The starting design was a nanobody modelled against a phosphopantetheine-binding protein from Actinomycetes, of which the sequence shown may be a single domain.

Target: MEAYPVAGVSWERFAEVLEPYMSRLTGGISRQTELEAAGLDSLSLVELVVVIETEWDVELPLDALNWDTFATAGTLFDAVTGVVARAK

Starting nanobody: QVQLVESGGGLVQAGDSLRLSCAASGLTFSTYYVGWFRQAPGREREFVASINKSGRVLYGTDSVKGRFAISRDNAKNTMYLQMNSLKPEDTAVYYCAAFQPRPGPHVESYWGQGTQVTVSS

Numbering runs sequentially along each chain and follows no antibody scheme. All structures and binding effects described here were computed, and none has been tested experimentally.

The nanobody's framework residues F37, F47 and W111 lay against a hydrophobic patch that included target L43 and V46. CDR3 covered a helical surface around target E47, V50 and V51, while Y33 of CDR1 reached target V50 and E53. CDR2 ran along the target loop from E59 to L65, and binder K65 formed a salt bridge with target D63. Each step edited the baseline, meaning the best design up to that point.

Step 1 was Y33D in CDR1, where the tyrosine had rested against target V50 and hydrogen-bonded to target E53. Predicted affinity fell sharply. The aspartate still touched V50 but set a negative charge beside E53, and binder F47 and L58 lost contacts with the target loop. Repulsion between the carboxylates was the likely cause.

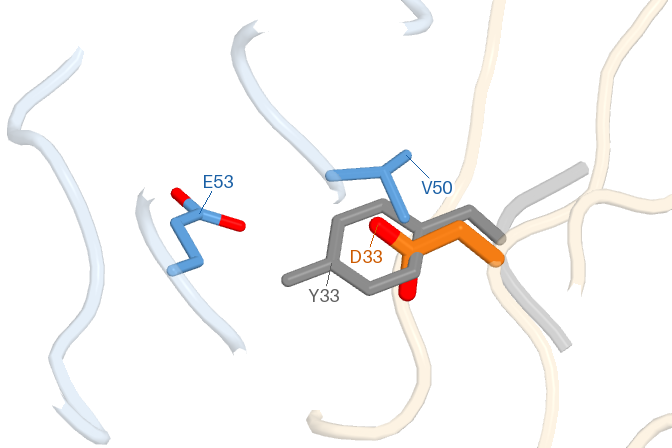
Y33D beside target V50 and E53, with the old side chain in gray, the new one in orange and target residues in blue. Each close-up shows one of several predicted models, with close polar atoms joined by dashes; only those that persist from model to model count as bonds in the text.

Step 2, Y33M, replaced the same tyrosine, with its V50 contact and E53 hydrogen bond. The modelled interaction was about as strong as before, and the baseline was kept. Methionine lay against target V46 and V50 and made no bond to E53. Either that hydrogen bond contributed little, or the added hydrophobic contact made up for it.

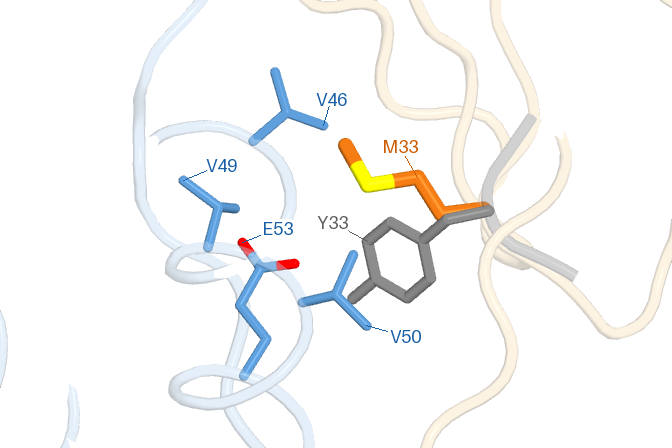
Y33M with target V46, V49, V50 and E53.

In step 3, P105R altered a CDR3 proline that touched target V17 and V51. Predicted affinity was essentially unchanged, and the edit was not adopted. Arginine preserved those contacts and formed salt bridges with target E16 and E55, but it also approached the positive R13. That repulsion, together with the cost of ordering a flexible side chain, may have cancelled the gain.

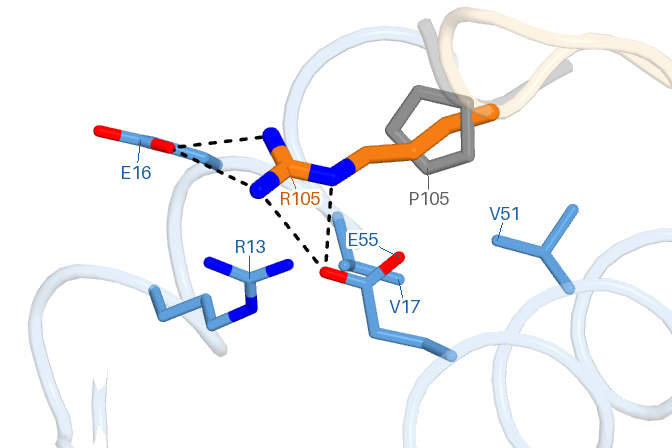
P105R among target R13, E16, V17, V51 and E55.

Step 4 introduced R56T in CDR2. The arginine had formed a salt bridge with target E53, leaned on E59 and donated a hydrogen bond to the backbone of L60. The edit was predicted to destabilize the complex severely. Threonine only grazed E59, and neighboring binder N52 lost its hydrogen bond to that residue. A short, neutral side chain apparently could not tie the target's helix and loop to CDR2 as arginine had.

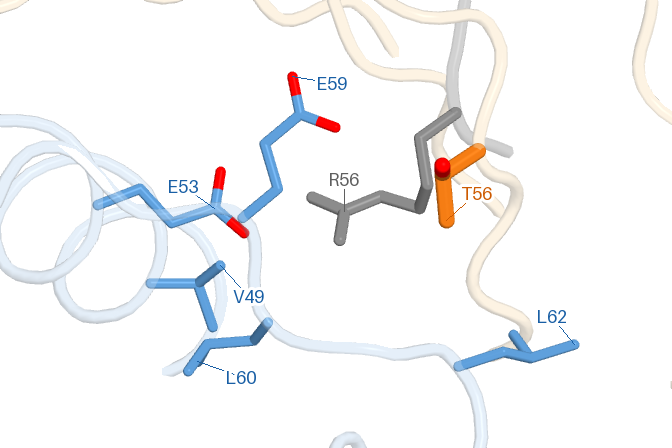
R56T with target V49, E53, E59, L60 and L62.

Step 5, Y33R, returned to the tyrosine that contacted target V50 and E53. The modelled interaction got weaker. The new arginine retained the V50 contact and formed a salt bridge with E53, while binder R56 switched from E53 to E59. Binder F47 also lost target L65, and binder L58 lost target D63. The new ion pair thus displaced an existing one, and the loosened loop contacts may have tipped the balance.

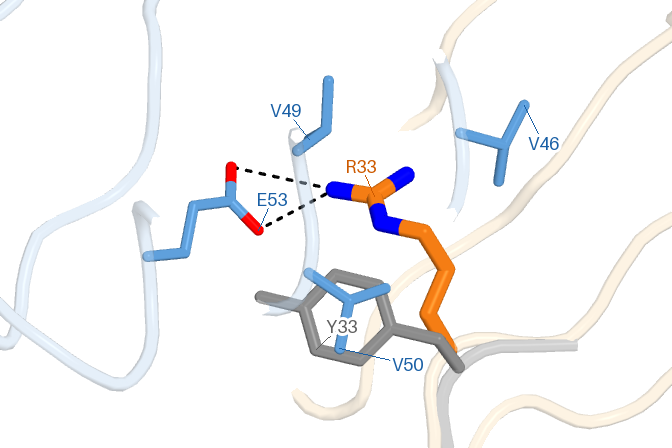
Y33R near target V46, V49, V50 and E53.

In step 6, V107L enlarged a CDR3 valine seated against target E47 and V50. Predicted affinity decreased. Leucine additionally reached target V51, but across the interface binder L58 and Y59 lost their contacts with target D63, and L58 also left A64. The extra bulk may have shifted the whole nanobody, trading a local gain for a poorer fit elsewhere.

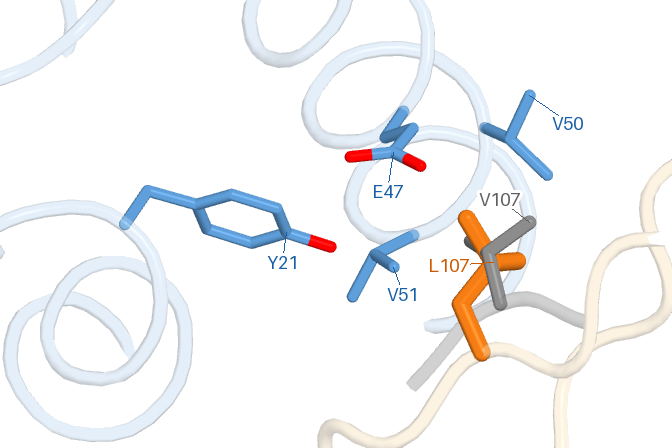
V107L with target Y21, E47, V50 and V51.

Step 7, F99Y, added a hydroxyl to the CDR3 phenylalanine that covered target L43, V46 and E47. This was predicted to destabilize the complex. Tyrosine touched V46, E47 and V50 but no longer L43, and binder P105 lost target V51. The hydroxyl found no hydrogen-bond partner on the target and probably pushed the ring out of its hydrophobic seat.

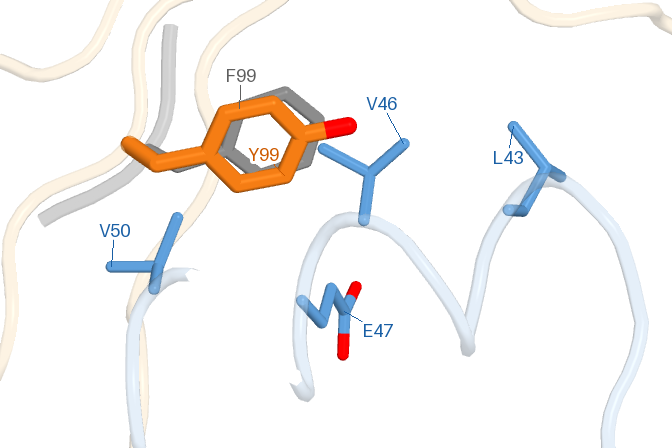
F99Y against target L43, V46, E47 and V50.

Step 8 was L58R, at a CDR2 leucine lying along target L62, D63, A64 and L65. The modelled interaction became much weaker. The new arginine kept L62 and L65, but it took over the E53 salt bridge and the L60 backbone hydrogen bond from binder R56, which paired with E59 instead. Binder Y59 also lost its backbone bond to target D63. The edit seemed to duplicate a role already filled while placing a charge among nonpolar groups.

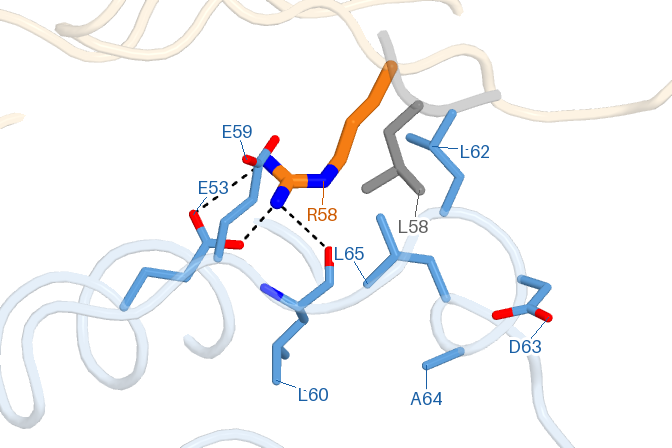
L58R with target E53, E59, L60, L62, D63, A64 and L65.

In step 9, F99A removed the ring that contacted target L43, V46 and E47. Predicted affinity dropped steeply. The complex could not be modelled in a reliable arrangement, so no new contacts could be assigned. Together with the tyrosine result, this suggested that the position needed a large and wholly nonpolar side chain.

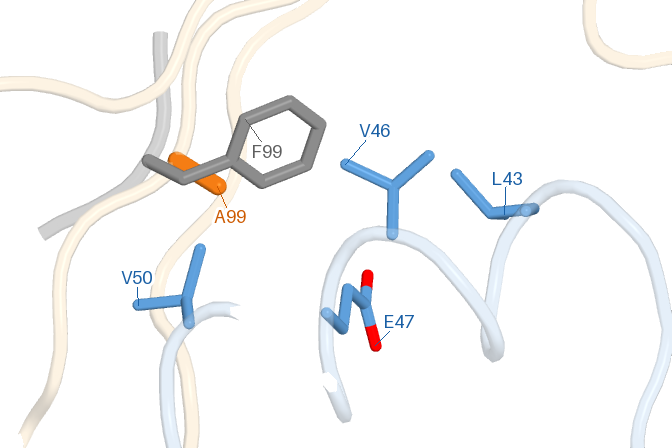
F99A with target L43, V46, E47 and V50.

Step 10, R56I, put a hydrophobic residue in place of the arginine that engaged target E53, E59 and the L60 backbone. A large decrease in predicted affinity followed. Isoleucine made only glancing contact with E59 and L60, and binder F47 and L58 lost some of their hold on the target loop. As with threonine, the likely problem was a side chain with neither the reach nor the charge for this acidic site.

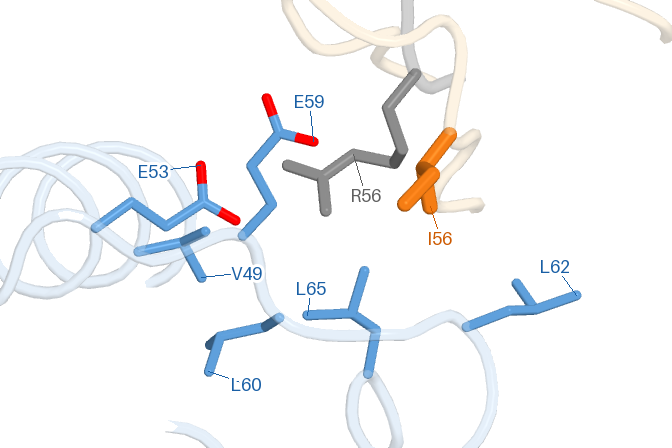
R56I near target V49, E53, E59, L60, L62 and L65.

Step 11 made the edit Y59P in CDR2, where the tyrosine's main chain had hydrogen-bonded to the main chain of target D63 and L65. Predicted affinity fell. Proline touched target L62, but the backbone bonds disappeared and binder L58 lost L62 and D63. Proline lacks an amide hydrogen and restricts backbone geometry, which probably disturbed the alignment of the two segments.

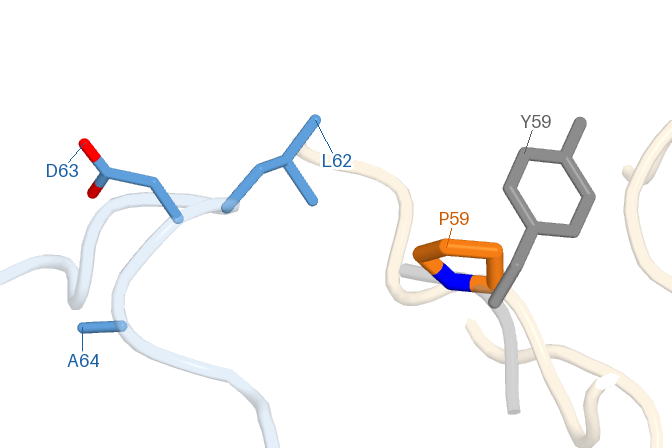
Y59P beside target L62, D63 and A64.

In step 12, P101L replaced a CDR3 proline resting on target V50 and T54. The complex was predicted to be far less stable. Despite its greater size, leucine touched only T54, and binder L58 lost target D63 and A64. The compact proline ring may have both fitted against V50 and held CDR3 in shape.

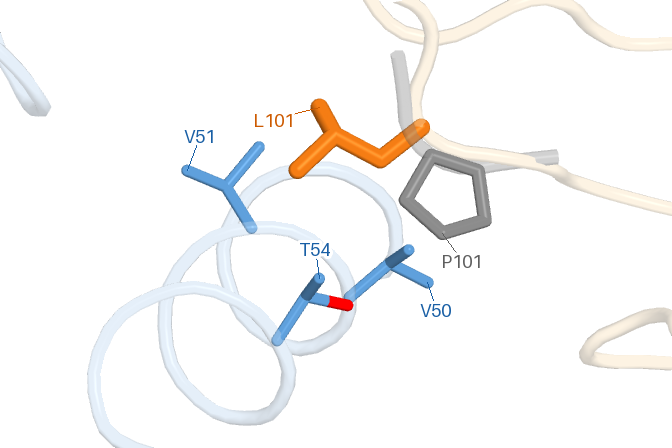
P101L with target V50, V51 and T54.

Step 13, R56K, kept the positive charge of the residue that linked target E53, E59 and the L60 backbone. The modelled interaction weakened greatly. Lysine formed a salt bridge with E59 but engaged neither E53 nor L60, and binder N52 lost its hydrogen bond to E59. Charge alone was evidently insufficient. All the replacements tried here pointed to arginine's long reach and broad guanidinium group, which can serve several acceptors at once.

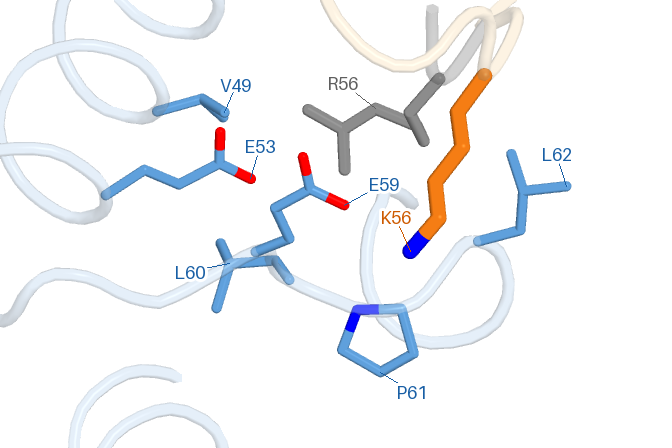
R56K with target V49, E53, E59, L60, P61 and L62.

Step 14 was L58W, again at the leucine lying along target L62 through L65. Predicted affinity rose, and this design became the baseline. Tryptophan kept L65 and reached target L45, V46 and V49 on the helix, while binder R56 gained contact with L62 and L65. Binder Y59 lost its backbone bonds to the target, and binder F47 lost L65. Burying a large aromatic ring between helix and loop likely outweighed those losses, an option the charged arginine had not offered.

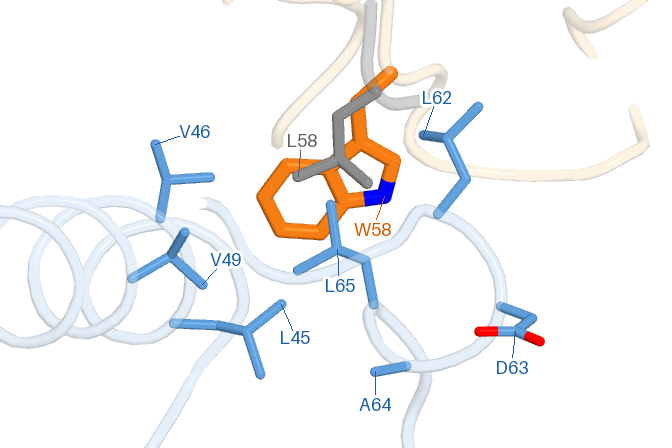
L58W among target L45, V46, V49, L62, D63, A64 and L65.

Step 15 repeated Y33R, now with W58 present and the tyrosine still contacting target V50 and E53. Predicted affinity stayed about level, and the baseline was retained. Arginine again touched V50 and paired with E53, diverting binder R56 to E59, while the backbone of binder G104 gained a hydrogen bond to target R13. The same exchange of salt bridges had accompanied a loss in step 5, so its effect appeared to depend on context, perhaps because W58 now steadied CDR2.

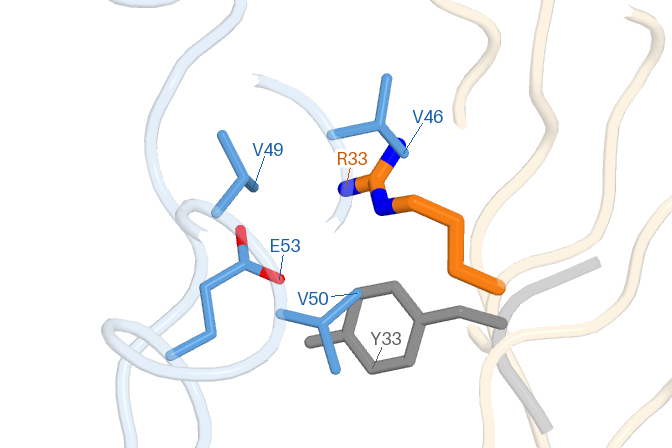
Y33R in the W58 design, with target V46, V49, V50 and E53.

In step 16, Y33S shortened that tyrosine, which had covered target V50 and bonded to E53. The modelled interaction got stronger, and the edit was carried forward alongside L58W. Serine scarcely reached V50 and added no contacts, so the contacts did not explain the gain. A small, neutral residue may have left more room for W58 and R56, although serine was never tried without W58.

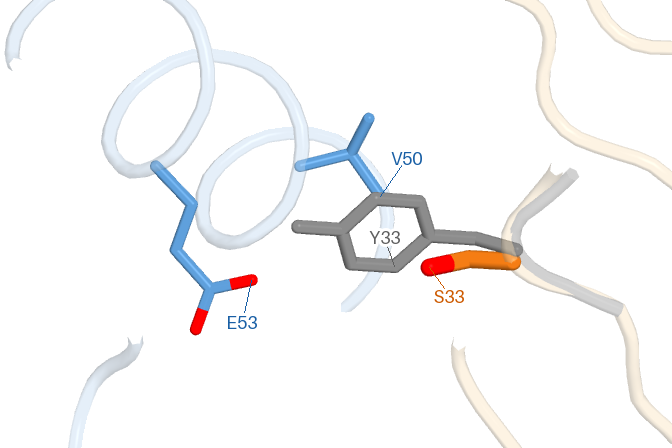
Y33S with target V50 and E53.

Step 17, S54I, changed a CDR2 serine that hydrogen-bonded to target E59. Predicted affinity decreased, and the serine was kept. Isoleucine lay against E59 but could not bond to its carboxylate, which probably left that charge less well satisfied.

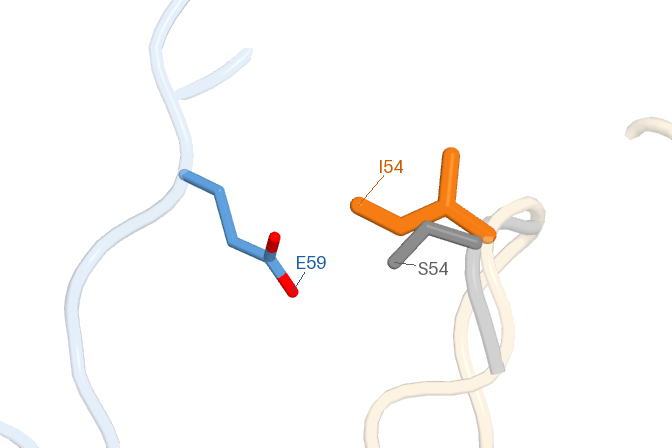
S54I next to target E59.

The best design overall was Y33S/L58W, from step 16. Its predicted affinity exceeded that of the starting nanobody, and its interface was modelled with confidence.

Final nanobody: QVQLVESGGGLVQAGDSLRLSCAASGLTFSTYSVGWFRQAPGREREFVASINKSGRVWYGTDSVKGRFAISRDNAKNTMYLQMNSLKPEDTAVYYCAAFQPRPGPHVESYWGQGTQVTVSS

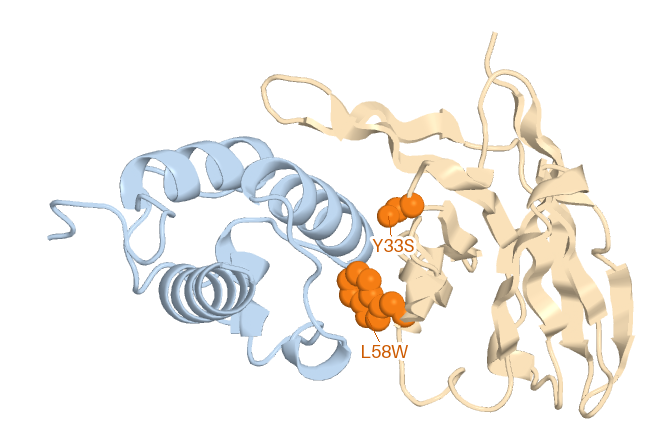
The final complex, with the target in pale blue, the binder in pale orange and the side chains that differ from the start as orange spheres.

The predictions favored nonpolar coverage of the target's hydrophobic helical face. Binder W58 supplied a large aromatic ring for target L45, V46, V49 and L65, and F99 an unsubstituted ring for L43, V46 and E47. Framework F37, F47 and W111 completed this patch but were not varied. Around target V50, the compact P101 and V107 were preferred to leucine, whereas position 105 tolerated arginine without benefit.

At the acidic edge formed by target E53 and E59, the predictions favored arginine specifically at binder position 56, supported by hydrogen-bond donors at 52 and 54. Position 33 did best with a small, neutral side chain once W58 was present, and it did not need a bond to E53. The features to avoid were a negative charge beside E53, additional arginines competing with R56, a hydrophobic residue at 54, proline at 59, and a smaller or more polar residue at 99.